Side-chain replacements in a nanobody against an acyl-CoA thioesterase

The starting design is a 117-residue nanobody (VHH) modelled against an acyl-CoA thioesterase from Sphingomonadaceae. All structures and binding outcomes here are computed rather than measured.

Target: MTAEFAHFHSFRVRFAEVDAQAVVFNSRYLEYADIVLTEFMRAADVPILGPDSFEMHVVQANVQYRQPLRLDDAVEGWMRIDRIGRSSIAFEVELRPAGTAMASAVIVLHYVHVDLATGKSAEIPPMIRARLESCPAGR

Starting design: EVQLVESGGGLVQPGRSLTLSCAASGSTFTHVIMGWYRQAPGKQRELVAAIFLERTAYADSVKGRFTISRDNAKNSIYLQMNSLRPEDTALYYCARRRVFLGGPRYWGQGTQVTVSS

Predicted starting complex, target first:
Amino acid sequence: MTAEFAHFHSFRVRFAEVDAQAVVFNSRYLEYADIVLTEFMRAADVPILGPDSFEMHVVQANVQYRQPLRLDDAVEGWMRIDRIGRSSIAFEVELRPAGTAMASAVIVLHYVHVDLATGKSAEIPPMIRARLESCPAGR
Amino acid sequence: EVQLVESGGGLVQPGRSLTLSCAASGSTFTHVIMGWYRQAPGKQRELVAAIFLERTAYADSVKGRFTISRDNAKNSIYLQMNSLRPEDTALYYCARRRVFLGGPRYWGQGTQVTVSS
């Protein structure tokens, strides 16, 4: 069952993030998605610091640029878990202008959990899976 | 290319303090995890402290004695090491990684801290 989108982050586009036409650089969209995902992990109580941190490596990112984001836009970051497999997770992030349900960009991020000692993909720990699945965007 | 330069190591007596610094160059992201690791001869590299935005984490062996901090304007992190003990003797490395965008950790070359009488 696909989880519903939930809101995790709000921000305003800053001058350093735009080109000469005050349009956000394409590479910044991945940074925005990363912040949204980080706030989800915080809400799900998944550790990202310290000795017990859960590590994922991105293996694919897909960005649909539907409408440009511009300097001083108020933006909401919404996301859901699209799929969670044995060692893989796909997240879907929507960047929505504040006060609208229409996404300006849709970003799908595919990750694999990696055991740092072996460098190979590994099964998502059961406690981490349970935390991901119990968060509102994880159902 | 990201380069990390550690400084501030040296020889100190037990109970004294040192401050380590790590300056990063070439970075275009502000959304990164920075941290300090250490490696004593014959041992595995271990996490000492990490910082991400306003959040910090510490190894149990250094809690209450060491403090990590970050200066975003200088793209630098610091490790204040108080009440140093001989077992803190190690080569201290600065490390940087993105949270979930993947890729390898970036490491500095290290700065030696030696705690002895």
């Amino acid at each position: 069952m696909t989880a519903e989108f939930a809101h995790f982050h709000s921000f305003r586009v800053r001058f350093a993030e735009v080109d000469a036409q005050a349009v956000v650089f394409n590479s910044r969209y991945l940074e925005y998605a990363d912040i949204v995902l980080t706030e989800f992990m915080r809400a799900a109580d998944v550790p990202i610091l310290g000795p017990d941190s859960f590590e994922m490596h991105v293996v694919q990112a897909n960005v649909q640029y539907r409408q440009p984001l511009r300097l001083d836009d108020a933006v909401e970051g919404w996301m859901r878990i699209d799929r969670i497999g044995r060692s893989s997770i796909a997240f879907e992030v929507e960047l929505r202008p504040a006060g609208t349900a229409m996404a300006s960009a849709v970003i799908v991020l595919h990750y694999v959990h990696v055991d740092l000692a072996t460098g190979k993909s590994a099964e998502i720990p059961p406690m981490i899976r349970a935390r991901l699945e119990s968060c509102p965007a994880g159902r | 290319e990201v380069q990390l330069v550690e400084s501030g190591g040296g020889l100190v007596q037990p109970g004294r303090s040192l401050t380590l610094s790590c300056a990063a160059s070439g970075s275009t992201f502000t959304h990164v995890i920075m941290g300090w690791y250490r490696q004593a001869p014959g041992k595995q590299r271990e996490l000492v402290a990490a910082i991400f935005l306003e959040r910090t984490a510490y190894a149990d062996s250094v809690k209450g004695r060491f403090t990590i901090s970050r200066d975003n304007a200088k793209n630098s992190i610091y490790l204040q090491m108080n009440s140093l003990r001989p077992e803190d003797t190690a080569l201290y490395y600065c490390a940087r990684r993105r949270v979930f965008l993947g890729g390898p950790r970036y490491w500095g070359q290290g700065t030696q801290v030696t705690v002895s009488s």

Numbering is sequential along each chain, not by an antibody scheme. The binder lies across a helical stretch of the target and the loop beyond it. In CDR1, Phe29 and His31 rest on target Glu31 and Ile35. In CDR3, Phe100 reaches into a largely hydrophobic patch, flanked by Val99 and Leu101. Binder Ile33, Phe52 and Ala57 gather around target loop residue Leu49, and framework Leu47 meets target Gly50 and Pro51. Each mutant is made from, and compared with, the best design so far, called the parent.

1. I33V shortens a CDR1 residue resting on target Leu49, and R55H replaces a CDR2 arginine that grazes target Arg42 and Leu49. Introduced together, they give a lower predicted affinity. No reliable pose emerges, so the loss cannot be assigned to either replacement. The parent stays.

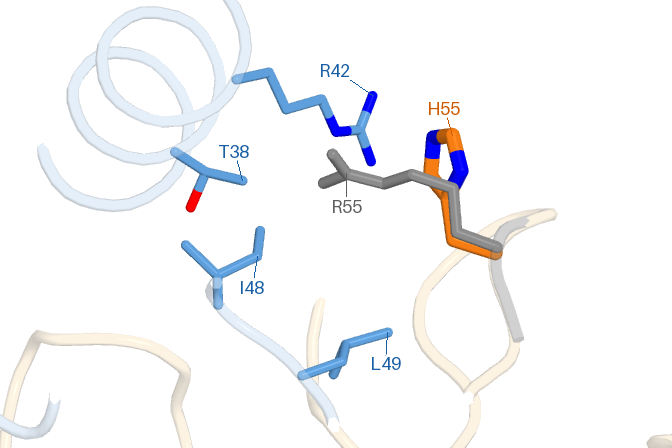
R55H near target Arg42, Ile48 and Leu49, with the old side chain gray, the new one orange and target residues blue. These views use one predicted model apiece and draw its polar contacts as dashes; some don't hold up in repeat predictions, and the text doesn't count them.

2. F100E replaces the CDR3 ring that lies against target Leu37, Thr38, Met41, Ile48, Met56 and Tyr111, at a position whose backbone hydrogen-bonds to target Asp34. Predicted affinity after the replacement: greatly reduced. The mutant finds no dependable pose and is dropped. A carboxylate is probably costly to bury among hydrophobic side chains, especially beside an aspartate.

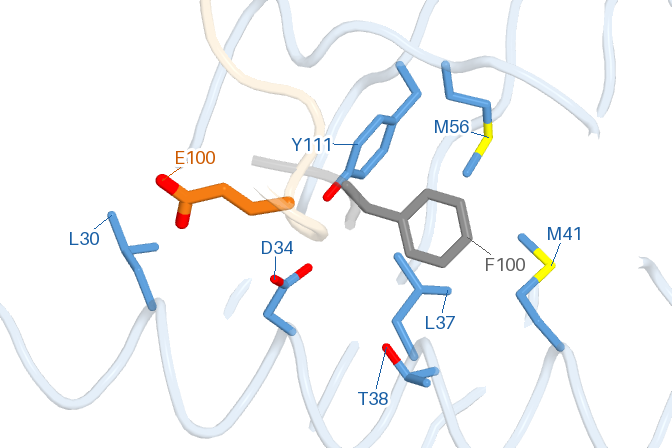
F100E among target Asp34, Leu37, Met41, Met56 and Tyr111.

3. H31F exchanges one ring for another where CDR1 meets target Ile35. The mutant is predicted to bind about as well as the parent, which is retained. Phe31 rests on the same isoleucine, suggesting that either ring can supply this contact.

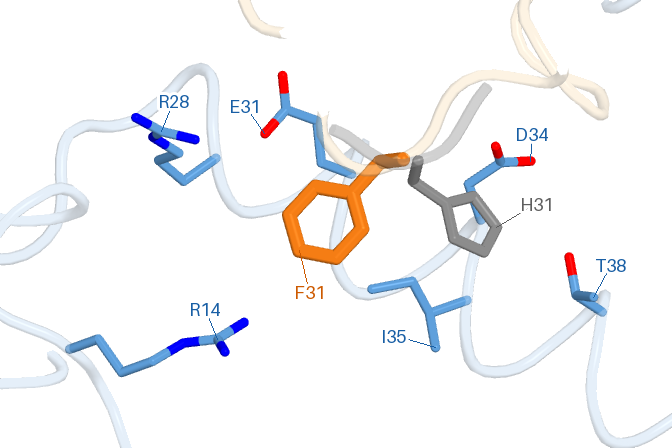
H31F beside target Asp34, Ile35 and Thr38.

4. R55N removes the charge from the CDR2 residue at the edge of target Arg42 and Leu49. When it is applied, predicted binding persists essentially unchanged, and the parent stays. Asn55 is just as peripheral, which may explain the tolerance. Binder Phe52 gains a contact with target Arg42, to no evident benefit.

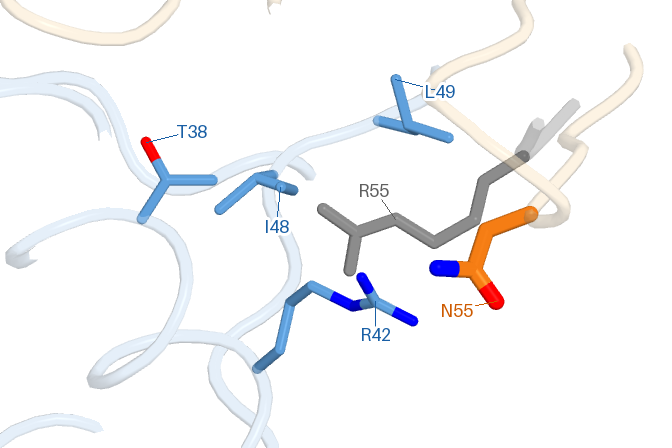
R55N near target Arg42 and Leu49.

5. H31F, over target Ile35, is combined with R55W, where the arginine skims target Arg42 and Leu49. The pair gives a compromised affinity in the model and is set aside. There is no trustworthy pose to inspect. Since H31F alone is neutral, the bulky tryptophan, or its combination with Phe31, is the likely cause.

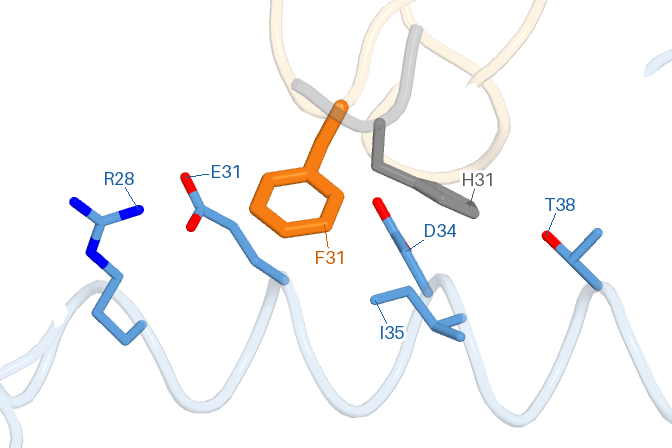
H31F beside target Glu31, Ile35 and Thr38.

6. T28I alters a CDR1 residue with no steady contact, while F100G strips the ring from the hydrophobic patch. Computed affinity after both: about the same, so neither is kept. The pose shifts, and Gly100 only brushes target Met56. Binder Ile28 now lies on target Glu31 and Ile35, binder Ile33 reaches target Ile48, and binder Arg97 forms a hydrogen bond to target Ser53 and a salt bridge with target Glu55. These gains may offset the missing ring.

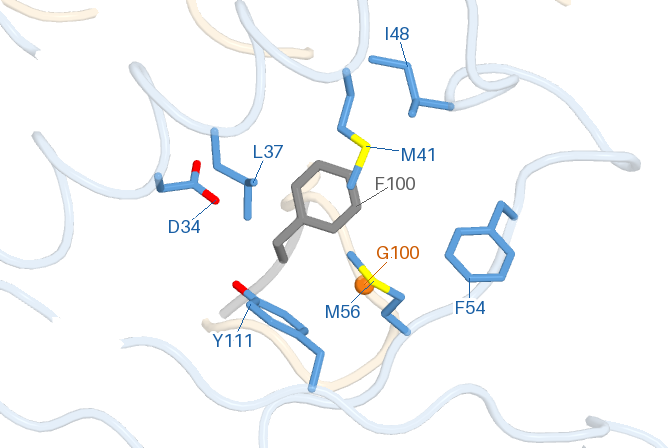
F100G among target Leu37, Met41, Met56 and Tyr111.

7. F29E replaces the CDR1 ring on target Glu31, and F100Q replaces the CDR3 ring in the patch. The mutant is expected to bind much like the parent, which stands. Binder Glu29 sits near the like charge of target Glu31, while Gln100 keeps the backbone bond to target Asp34 and leans on that residue. The contacts do not explain why this costs so little.

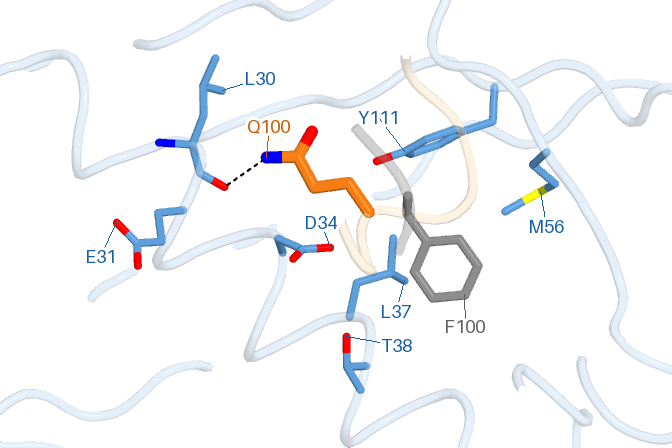
F100Q near target Asp34, Leu37, Thr38 and Tyr111.

8. F52L trims a CDR2 side chain that touches target Thr38, Ile48 and Leu49. With this replacement, modelled binding strengthens, and the mutant becomes the parent. Leu52 touches only Leu49 of these. Binder Arg97 gains a salt bridge with target Glu55, although Phe100 loses its bond to target Asp34 and its contacts with target Met41 and Ile48. A smaller hydrophobic residue may let the binder settle more comfortably against the target loop.

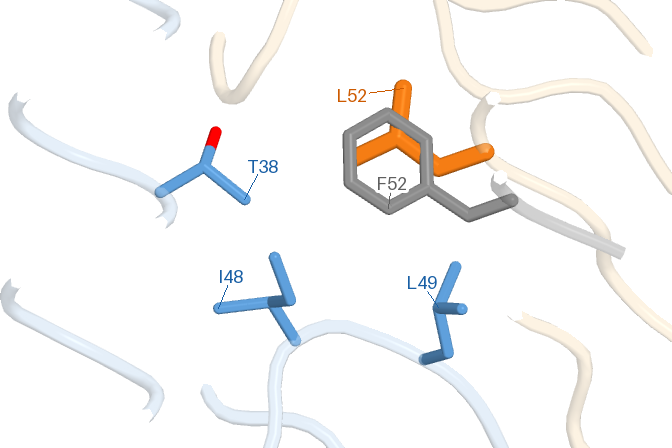
F52L against target Thr38, Ile48 and Leu49.

9. R97Y and R105A remove two CDR3 arginines, each paired with target Glu55. Introduced into the binder, they give a far lower predicted affinity and are discarded. No pose is convincing. Lost charge pairing is a plausible reason, but the share of each arginine is unresolved.

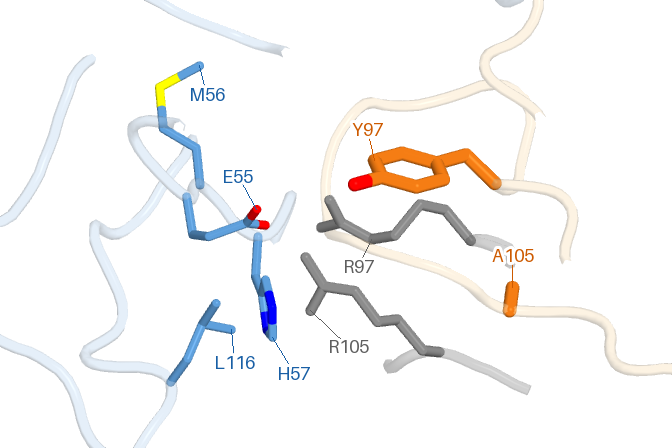
R97Y and R105A near target Glu55, Met56 and His57.

10. F29Y adds a hydroxyl to the CDR1 ring on target Glu31. R55Q neutralizes the CDR2 arginine, which in this parent presses against the like charge of target Arg42. Predicted affinity after the pair: improved, and both are carried forward. In a shifted pose, Tyr29 hydrogen-bonds to target Glu17 and Glu31 and touches target Arg14 and Ile35, while Gln55 bonds to the backbone of target Ile48 and Leu49. Binder Thr28 and His31 gain hydrogen bonds to target Arg14 and Glu39, respectively. The binder's Leu47 contacts and Arg97 salt bridge are lost. New polar contacts and relief of repulsion could both contribute.

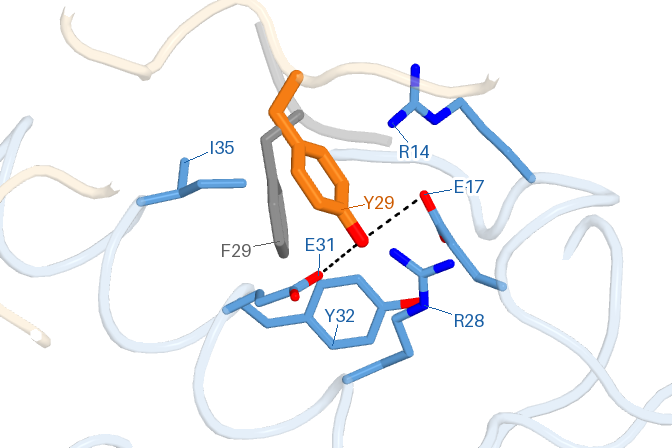
F29Y near target Arg14, Glu17, Glu31 and Ile35, with the old binder laid onto the new pose.

11. I33P puts proline where CDR1 rests on target Leu49. F100Y adds a hydroxyl to the ring in the patch, whose backbone now bonds to target Asp34 and Tyr111. The mutant is predicted to bind far worse and is not kept. It has no reliable pose. Proline removes a backbone NH and could distort the base of CDR1, though this pair alone cannot establish the cause.

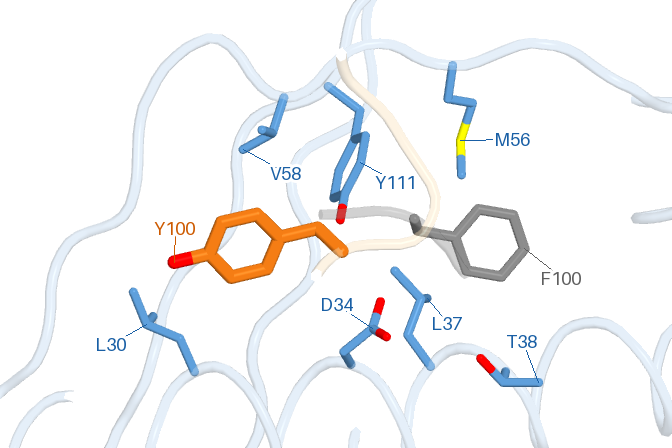
F100Y among target Asp34, Leu37, Met56 and Tyr111.

12. H31A removes a CDR1 ring that touches target Ile35 and Thr38 and hydrogen-bonds to target Glu39. A50Y enlarges a CDR2 residue lying against target Leu49. When both are applied, binding is expected to weaken sharply, so the parent stays. With no credible pose, lost helix contacts and crowding at the target loop both remain possible explanations.

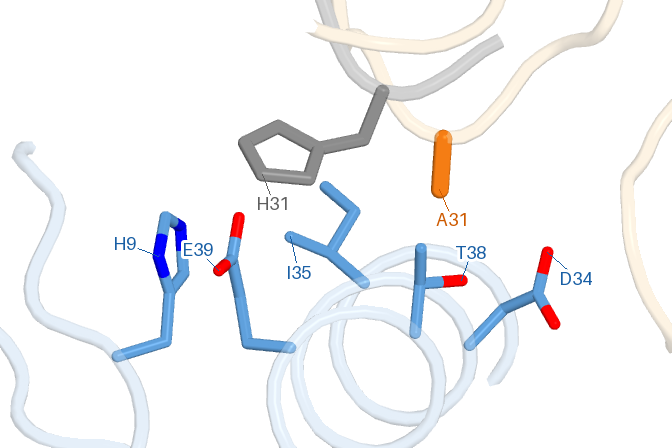
H31A beside target Ile35, Thr38 and Glu39.

13. T56L changes a CDR2 residue on the fringe of target Leu49, and F100W enlarges the ring in the patch. Together they give a severely compromised affinity in the prediction and are dropped. Leu56 stays peripheral. Trp100 still covers the patch and adds a hydrogen bond to target Thr38, but loses the backbone bond to target Tyr111. Binder His31 and Leu47 gain contacts, whereas Thr28 and Tyr29 let go of target Arg14. The larger ring may lever CDR1 out of place, although its effect is not isolated.

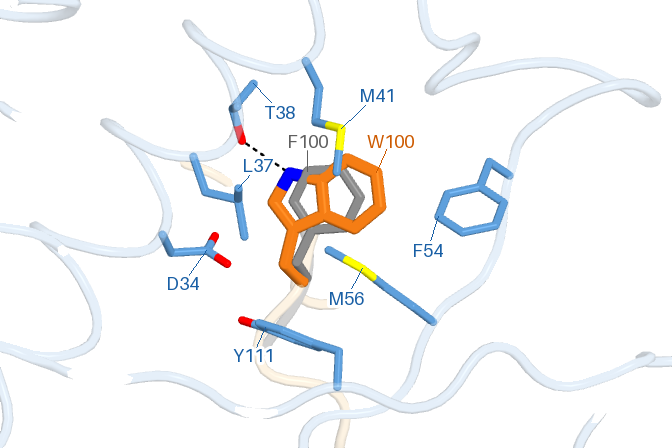
F100W among target Asp34, Thr38, Met41 and Tyr111.

14. S27P replaces a CDR1 serine in faint contact with target Arg14 and Ala16, and F100Y again alters the ring in the patch. Computed affinity after both: improved, making this the parent. Pro27 settles on target Ala16. Tyr100 keeps both backbone bonds and the patch contacts apart from target Ile48, while binder Tyr29 loses contacts with target Glu17 and Glu31. Proline may steady CDR1, but the credit cannot be divided. Tyrosine is evidently acceptable here, which points to I33P as the problem in mutant 11.

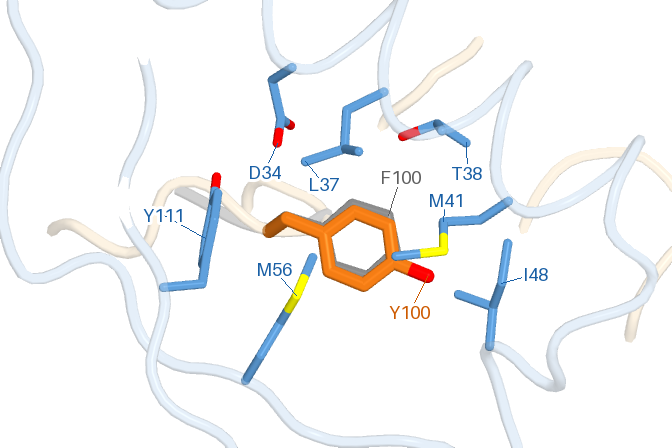
F100Y among target Leu37, Met41, Ile48, Met56 and Tyr111.

15. L52H places a polar ring where the CDR2 leucine meets target Ile48 and Leu49. The mutant is modelled to bind far worse, and leucine stays. His52 keeps both contacts and hydrogen-bonds to target Arg42, as does binder Gln55, but CDR1 loses its hold on target Arg14 and Ala16. Given that leucine also outperforms phenylalanine, this site seems to prefer a modest aliphatic side chain to a ring.

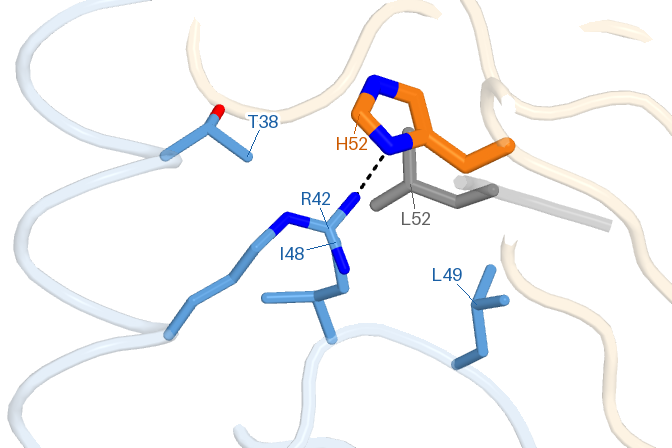
L52H near target Arg42, Ile48 and Leu49.

16. Y100A removes the ring from the patch, and L101G removes the neighboring CDR3 side chain from target Leu30 and Asp34. When they are applied, predicted binding weakens greatly, and neither is kept. Backbone bonds to target Asp34 and Tyr111 are still present, but Ala100 packs only against target Leu37. The pose shifts, and CDR1 leaves target Arg14 and Ala16. Backbone bonding apparently cannot make up for losing both side chains.

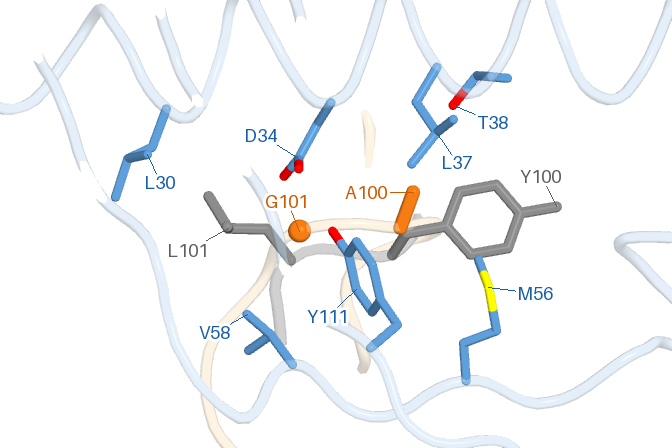
Y100A and L101G near target Leu30, Asp34, Leu37 and Tyr111.

The best design of the series is mutant 14, carrying S27P, F29Y, F52L, R55Q and F100Y. It is predicted to bind far better than the start, with a confidently modelled interface.

Final design: EVQLVESGGGLVQPGRSLTLSCAASGPTYTHVIMGWYRQAPGKQRELVAAILLEQTAYADSVKGRFTISRDNAKNSIYLQMNSLRPEDTALYYCARRRVYLGGPRYWGQGTQVTVSS

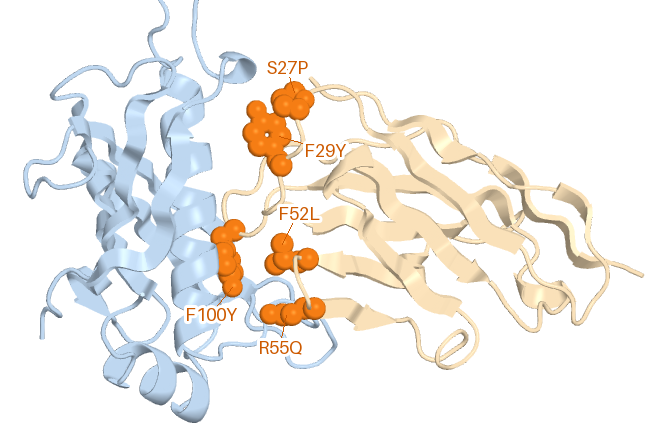
The whole final complex, with the target pale blue, the binder pale orange and side chains that differ from the start as orange spheres.

Against this target, the predictions favor tyrosine or phenylalanine at binder position 100, covering target Leu37, Thr38, Met41, Met56 and Tyr111. Binder Leu101 lies alongside, and the CDR3 backbone bonds to target Asp34 and Tyr111. The ring is not indispensable, since glycine and glutamine are tolerated in double mutants of the starting design. Around target Ile48 and Leu49, the favored surface is compact and aliphatic: binder Ile33, Ala50, Leu52 and Ala57.

At the rim, the models favor binder Pro27 on target Ala16, Tyr29 reaching target Arg14 and Arg28, and His31 bonded to target Glu39. Charges there are complementary, with binder Glu54 paired to target Arg42, binder Arg98 paired to target Glu31, and a neutral glutamine at binder position 55.

The clearest things to avoid in the binder are glutamate at 100 and histidine at 52. On the less direct evidence of paired replacements, the predictions also disfavor proline at 33, tryptophan at 55 or 100, bulk at 50 combined with loss of His31, removal of both Arg97 and Arg105, and stripping positions 100 and 101 together.